The target is a pyocin activator PrtN family protein from Xanthomonadaceae, and the binder is a nanobody, numbered sequentially along its chain.

Target sequence: MCVAEPAASPLGPTPEALEDLLTRDLLRTYGPLIGQEELWRALGYSSLDAFRQAQLRGTVPVRVFAVENRRGKFALAQDVANWLAHQYRRSGGDRLFTFSSTQ

Starting nanobody: QVQLVESGGGLVQPGRSLRLSCAASGYISGFAIVAWYRQAPGKQRELVASIFLSGGSGYADSVKGRFTISRDNGKNTVYLQMNSLKPEDTAVYYCNVIAGDYWGQGTQVTVSS

Predicted structure:
Amino acid sequence: MCVAEPAASPLGPTPEALEDLLTRDLLRTYGPLIGQEELWRALGYSSLDAFRQAQLRGTVPVRVFAVENRRGKFALAQDVANWLAHQYRRSGGDRLFTFSSTQ
Amino acid sequence: QVQLVESGGGLVQPGRSLRLSCAASGYISGFAIVAWYRQAPGKQRELVASIFLSGGSGYADSVKGRFTISRDNGKNTVYLQMNSLKPEDTAVYYCNVIAGDYWGQGTQVTVSS
Repeated sequence: MCVAEPAASPLGPTPEALEDLLTRDLLRTYGPLIGQEELWRALGYSSLDAFRQAQLRGTVPVRVFAVENRRGKFALAQDVANWLAHQYRRSGGDRLFTFSSTQ
Repeated sequence: QVQLVESGGGLVQPGRSLRLSCAASGYISGFAIVAWYRQAPGKQRELVASIFLSGGSGYADSVKGRFTISRDNGKNTVYLQMNSLKPEDTAVYYCNVIAGDYWGQGTQVTVSS
């Protein structure tokens, strides 16, 4: 008979998941693949050389891969967005109550 | 190579305002999330405000309603408008990208009567 209010759906009750917002932002800026020249910025490295050192140490936080007939390494914008969402939450961003447009 | 340089700090009386600037030496509009942090003596660095590419922003409870983060991609600059300053806001303020592996020297804000 009486149904308890269901738990939040698998997609959550929030208007938009942080990962979806970041994915949209990155797709608009870079497209579905982020190449090496932008990838180190998107991942928060201070320089391309810092990124290369992280690759050598195996500490790059997302999968990077080569694409046939294209120079450099790439990552999926979705993977970068997911990782950034995680880092934002680790930084305490989940405690910030309001997102607002500057327009 | 990216450099983020903070400026606009100073000594002010409680209730006054300051505007901090975070100038990037490179392309700032490519960073998905830019944030202001602060560190008071003897405390850990804490996130104060963040701004997304979409223009959305978030604020720590202690500054909500008093601080406003904004970005001007044409000037490669992110701002923090700080109104109604309190002694508790005294700290070195830093800007960075989320997960950034580098920190500038920051800009000192001191609120004292």

The nanobody's CDR2 lies against a hydrophobic patch formed by the target's Leu18, Leu21, Leu22, Tyr88 and Phe99. CDR3 reaches the target helix bearing Trp83 and Gln87 and the loop from Gly44 to Ser46, while CDR1 meets the target's Arg41. All structures and binding effects here are predictions from computer-modelled interfaces, not measurements. Each trial is compared with the baseline, the best design so far.

## Trial 1: CDR1 and CDR2

Ile33→Val/Phe52→Gly is predicted to impair binding severely. The binder's Phe52 covers the target's Leu18, Leu21, Leu22, Tyr88 and Phe99, and glycine gives all of that up. Valine at 33 only grazes the target's Leu22 and Tyr88, where isoleucine packs. Shrinking both side chains probably leaves the hydrophobic patch underfilled.

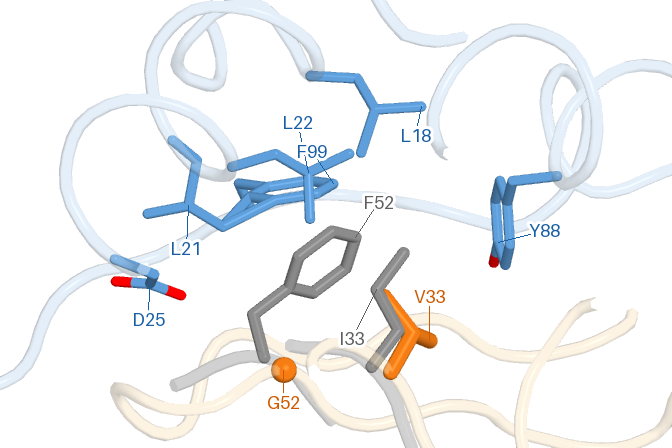
Phe52→Gly/Ile33→Val near the target's Leu21, Leu22, Tyr88 and Phe99, with old side chains gray, new ones orange and target residues blue. The close-ups each come from a single predicted structure, whose polar contacts are dashed; the text goes by what most predictions agree on, which may be fewer bonds.

## Trial 2: CDR3

With Ile98→Asn/Gly100→Gln, the modelled interface deteriorates sharply. Asn98 leaves isoleucine's place against the target's Gln87 and Tyr88 and hydrogen-bonds to the backbone of its Arg41 and Ala42. Gln100 bonds to the target's Leu43 backbone. The pose shifts and the binder's Ala99 loses the target's Trp83, so the new bonds seem a poor exchange for the old packing.

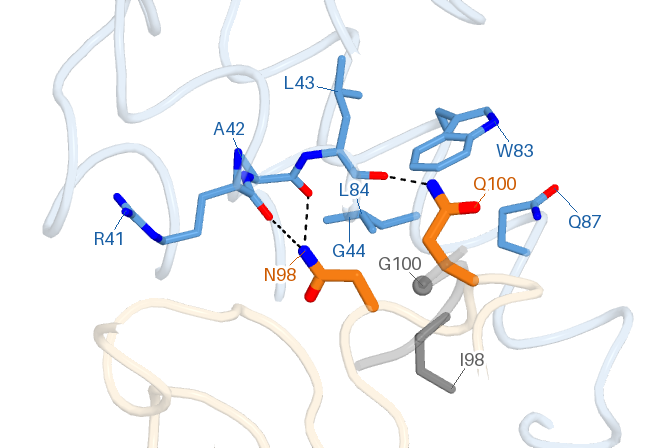
Ile98→Asn/Gly100→Gln with the target's Arg41, Ala42, Leu43 and Gln87.

## Trial 3: CDR2

The predicted effect of Phe52→Leu/Gly58→Ala is positive, and both mutations enter the baseline. Leu52 covers less than phenylalanine but holds the target's Leu21 and Phe99. Alanine's methyl group packs on the target's Leu96 and Phe99, and the binder's Ser50 now meets Phe99 too. Better enclosure of that ring may outweigh the contacts lost by the binder's Asp101.

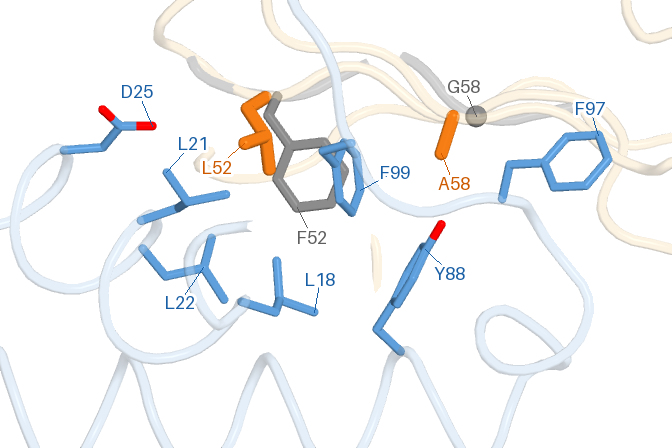
Phe52→Leu/Gly58→Ala beside the target's Leu21, Tyr88 and Phe99.

## Trial 4: CDR2 and CDR3

Ser57→Ala/Ile98→Gly has a strongly negative predicted effect. Ala57 keeps serine's backbone hydrogen bond with the target's Ser100. Gly98, however, abandons the target's Gln87 and Tyr88, and the binder's Ala99 also loses Gln87. The missing side chain at 98 is the likelier cause.

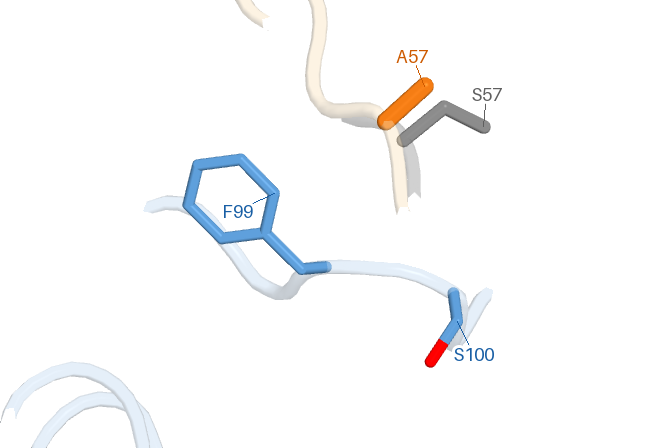
Ser57→Ala next to the target's Phe99 and Ser100.

## Trial 5: CDR2 and CDR3

Ser57→Thr/Tyr102→Leu leaves predicted binding about the same, and the baseline stands. Thr57 lacks serine's backbone bond with the target's Ser100, while Leu102 keeps the target's Ser46 but loses its Tyr45. Neither lost contact appears essential in this setting.

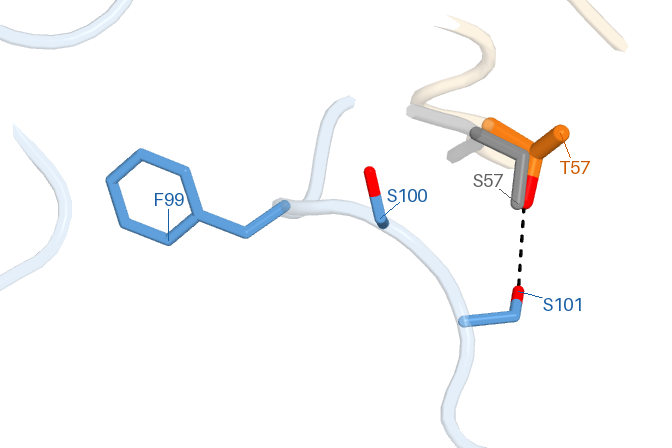
Ser57→Thr alongside the target's Phe99, Ser100 and Ser101.

## Trial 6: CDR2 and CDR3

Gly56→Leu/Ile98→Pro is predicted to improve binding and becomes the baseline. Where glycine hardly makes contact, Leu56 packs on the target's Leu21, Ser100 and Ser101. Pro98 retains the packing on the target's Gln87 and Tyr88, and its backbone accepts a hydrogen bond from Gln87.

The binder's framework Tyr37 also gains bonds to the target backbone at Ser91 and Gly92, although some CDR1 contacts fade. Leucine's added surface and proline's rigidity could both contribute.

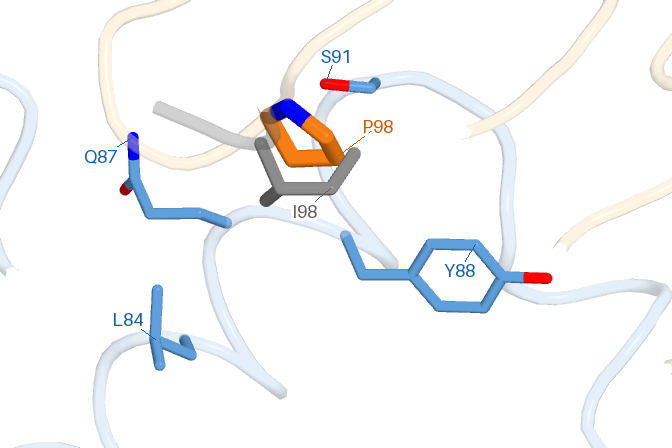
Ile98→Pro with the target's Leu84, Gln87, Tyr88 and Ser91.

## Trial 7: CDR1 and CDR2

After Tyr27→Trp/Tyr59→Asn, the modelled interface is essentially no better or worse, so neither is kept. Trp27 still packs on the target's Trp40 and Arg41, trading a hydrogen bond to its Tyr45 backbone for contact with its Gly44. Position 59 only brushes the target with either side chain.

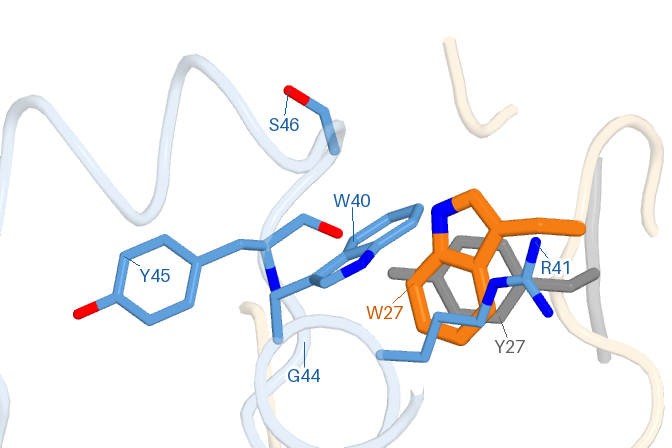
Tyr27→Trp near the target's Trp40, Arg41, Gly44 and Tyr45.

## Trial 8: CDR1 and CDR3

Phe31→Tyr/Asn96→Thr comes out with a negative predicted effect. Tyr31 packs more fully on the target's Arg41, but Thr96 loses asparagine's faint contact with the target's Ser91. The binder's Tyr37 also lets go of the target's Gly92, and Pro98 stops packing on the target's Gln87. These indirect losses may explain the decline.

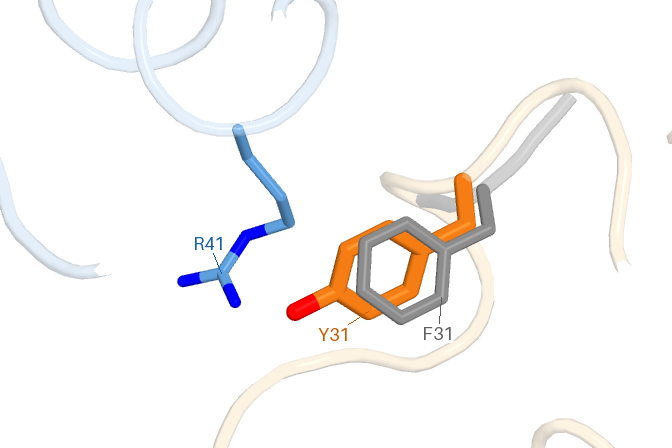
Phe31→Tyr beside the target's Arg41.

## Trial 9: CDR1 and CDR2

The modelled interface deteriorates with Tyr27→Val/Ser57→Tyr. Val27 keeps the target's Trp40 and Arg41 but loses the bond to its Tyr45 backbone. Tyr57 spreads along the target's C-terminal tail, adding backbone-directed bonds at Thr102 and Gln103, while the binder's Ala58 loses the target's Leu96. With so much gained, the contacts do not readily explain the result.

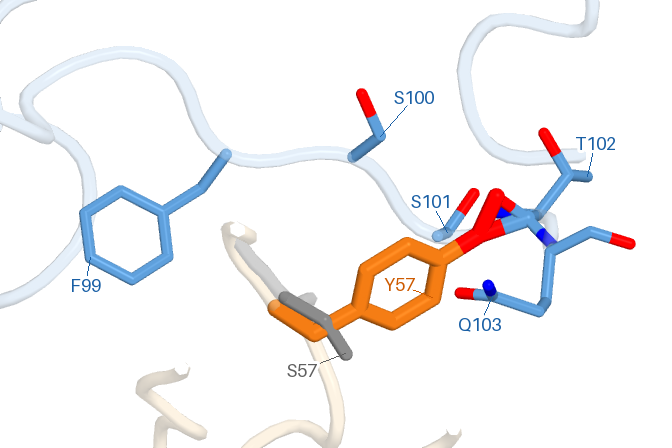
Ser57→Tyr along the target's tail from Phe99 to Gln103.

## Trial 10: CDR1 and CDR2

Ala32→Val/Ser54→Trp is predicted to impair binding greatly. The variant has no reliable docked arrangement, so only the old contacts offer clues. The binder's Ser54 hydrogen-bonds to the target's Asp25 through both backbone and side chain, and Ala32 sits close to the target's Leu22, Leu26 and Leu84. Tryptophan removes the serine hydroxyl, and either larger residue could crowd the site.

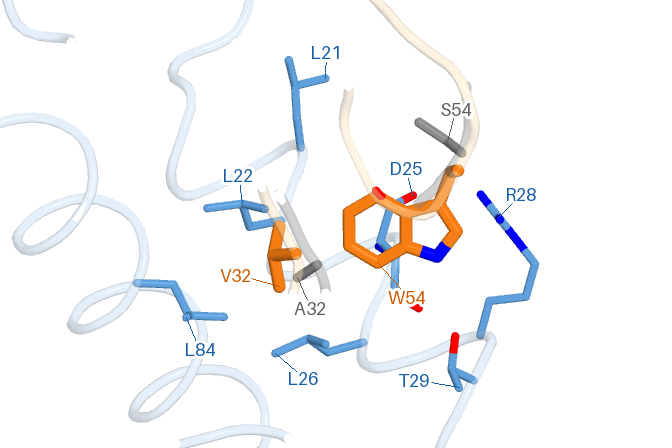
Ser54→Trp/Ala32→Val laid onto the baseline pose, near the target's Leu22, Asp25, Leu26 and Leu84.

## Trial 11: CDR2 and CDR3

For Ala58→Ile/Pro98→Asn, the predicted effect is heavily negative. The pose shifts, and Ile58 meets the target's Pro13 instead of its Leu96 and Phe99. Asn98 again turns toward the target's Arg41 and Ala42, while the binder's Tyr37 loses its backbone partners. The echo of trial 2 suggests that asparagine draws CDR3 away from the target's Gln87 and Tyr88.

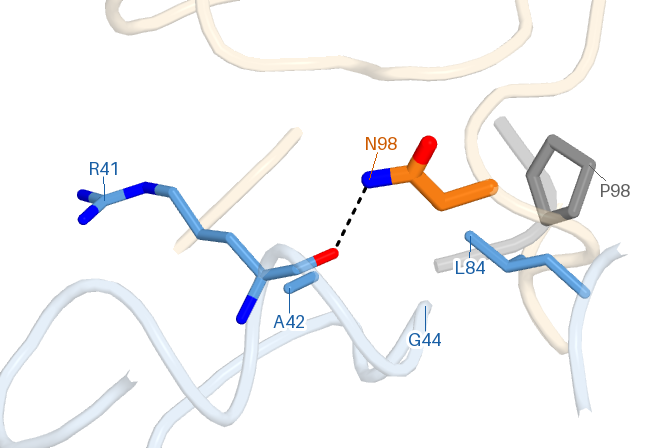
Pro98→Asn, with the old binder laid onto the new pose, near the target's Arg41, Ala42 and Leu84.

## Trial 12: CDR1 and CDR2

Ile33→Tyr/Tyr59→Ser brings a steep fall in predicted binding. No dependable pose emerges. In the baseline, the binder's Ile33 packs on the target's Tyr88, whereas Tyr59 contributes little contact. Since position 59 tolerates a small polar residue in trial 7, an oversized ring at 33 is the stronger suspect.

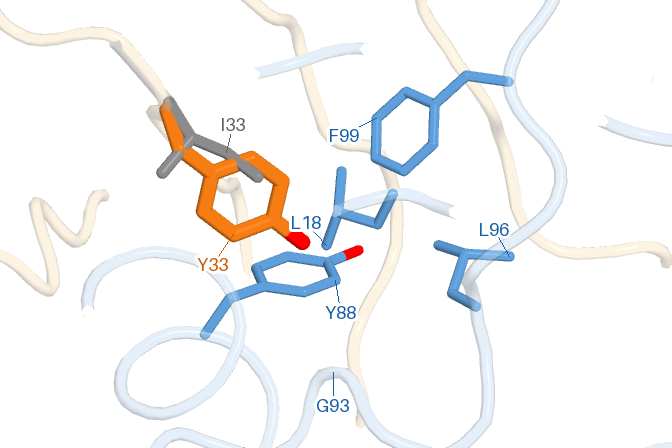
Ile33→Tyr laid onto the baseline pose, among the target's Leu18, Tyr88, Leu96 and Phe99.

## Trial 13: CDR1 and CDR3

The predicted effect of Tyr27→Leu/Tyr102→Arg is neutral, and the baseline is unchanged. Leu27 gives up the packing on the target's Trp40 and Arg41. Arg102 preserves tyrosine's bond to the target's Gly44 backbone and packs on its Ser46. This edge of the interface appears forgiving, which also points to position 57 as the problem in trial 9.

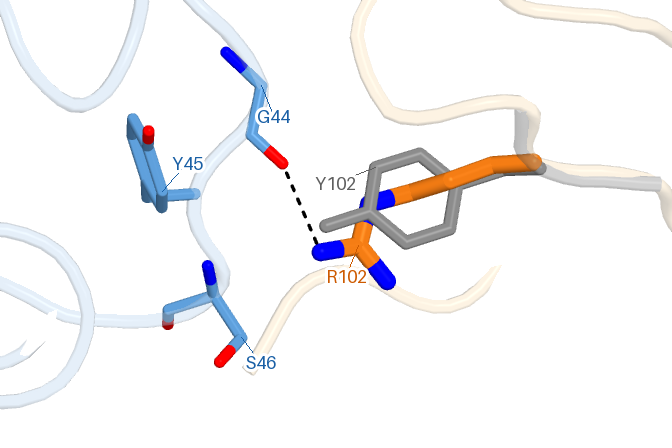
Tyr102→Arg by the target's Gly44, Tyr45 and Ser46.

## Trial 14: CDR2 and CDR3

Ala58→Gly/Pro98→Ile, which restores two starting residues, is predicted to impair binding. Gly58 no longer packs on the target's Leu96 and Phe99. Ile98 still lies against the target's Gln87 and Tyr88 but lacks the backbone hydrogen bond, and the binder's Tyr37 loses the target's Gly92. Alanine and proline therefore help as a pair, though their shares are unknown.

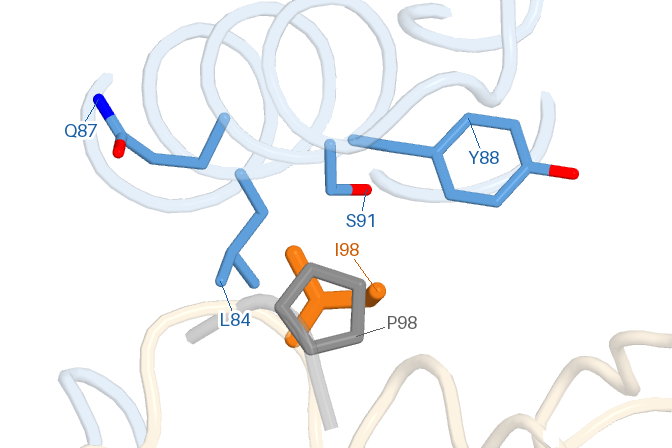
Pro98→Ile facing the target's Gln87, Tyr88 and Ser91.

## Trial 15: CDR2 and CDR3

With Ser57→Phe/Ala99→Trp, the predicted effect is negative. Phe57 packs along the target's tail from Ser100 to Gln103, and Trp99 adds the target's Gly44, Leu84 and Gln87 to alanine's contact with Trp83. Yet the binder's Tyr37 loses its bonds to the target backbone at Ser91 and Gly92. The extra bulk may disturb how the nanobody sits.

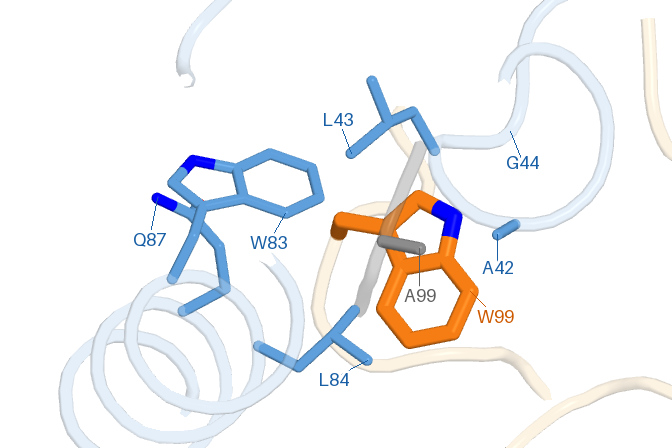
Ala99→Trp among the target's Gly44, Trp83, Leu84 and Gln87.

## Trial 16: CDR1 and CDR2

The modelled interface improves with Gly30→Pro/Tyr59→Leu, and both join the baseline. Leu59 packs on the target's terminal Gln103, which tyrosine does not engage, and the binder's Ser57 and Ile69 backbone now hydrogen-bond to Gln103 as well. Pro30 makes no lasting target contact. The gain plausibly comes from securing the tail, though proline may also stiffen CDR1.

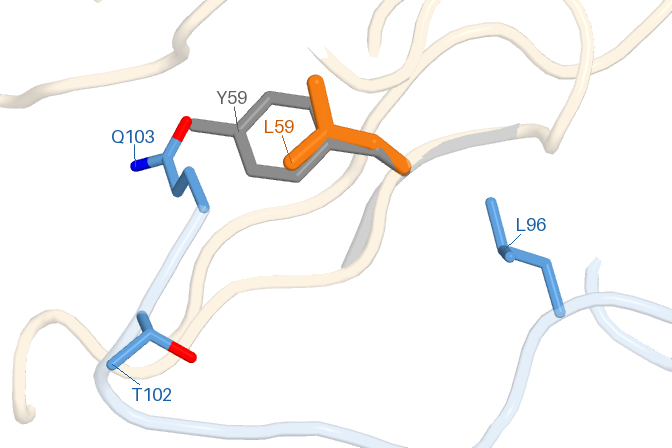
Tyr59→Leu near the target's Leu96, Thr102 and Gln103.

## Trial 17: CDR1 and CDR2

Ser29→Asp/Ser57→Pro is predicted to weaken binding drastically. The variant has no trustworthy pose. The binder's Ser29 only skims the target's Arg41, but Ser57 bonds to the target's Ser100 and Gln103. Proline has neither a backbone NH nor a hydroxyl. Because threonine loses the Ser100 bond harmlessly in trial 5, distortion of CDR2 may matter more than that bond alone.

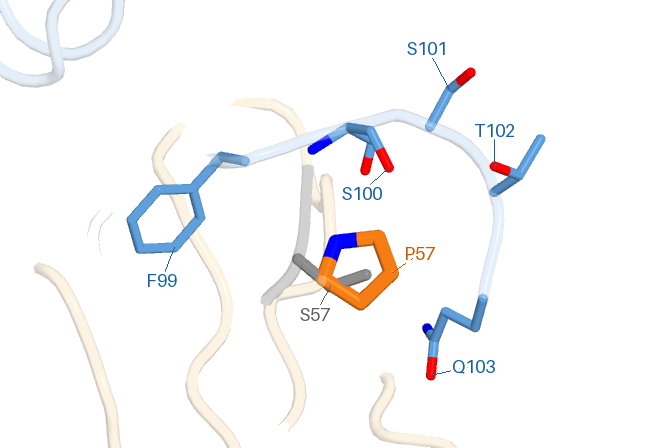
Ser57→Pro laid onto the baseline pose, beside the target's Ser100, Thr102 and Gln103.

## The final design and what the target favors

The best design comes from trial 16 and carries Gly30→Pro/Phe52→Leu/Gly56→Leu/Gly58→Ala/Tyr59→Leu/Ile98→Pro. Its interface is modelled with confidence, and its predicted binding is far better than the starting design's.

Final nanobody: QVQLVESGGGLVQPGRSLRLSCAASGYISPFAIVAWYRQAPGKQRELVASILLSGLSALADSVKGRFTISRDNGKNTVYLQMNSLKPEDTAVYYCNVPAGDYWGQGTQVTVSS

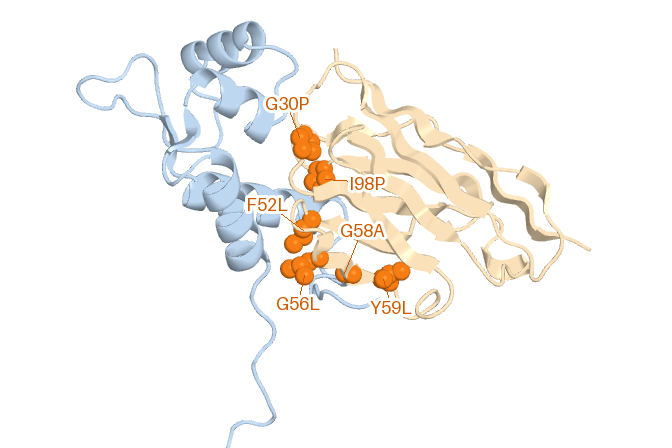
The whole final complex, with the target pale blue, the binder pale orange and side chains that differ from the start as orange spheres.

The mutations come in pairs, so preferences at single positions remain inferences. The predictions favor moderate hydrophobic side chains around the target's Leu21, Tyr88, Leu96 and Phe99: isoleucine at binder position 33, leucine at 52 and 56, and alanine at 58. They favor proline at 98 against the target's Gln87 and Tyr88, with the binder's Tyr37 free to reach the target backbone at Ser91 and Gly92.

Around that core, the preferred design keeps serine at 54 for the target's Asp25, and serine at 57 with leucine at 59 for the target's Gln103. Binder positions 27 and 102 allow more variety.

The predictions argue against glycine at 52 or 98, asparagine at 98, proline at 57, and large aromatics at 33, 54, 57 or 99. Above all, they disfavor new contacts that cost the binder its seat on the target's hydrophobic patch and the helix bearing Gln87 and Tyr88.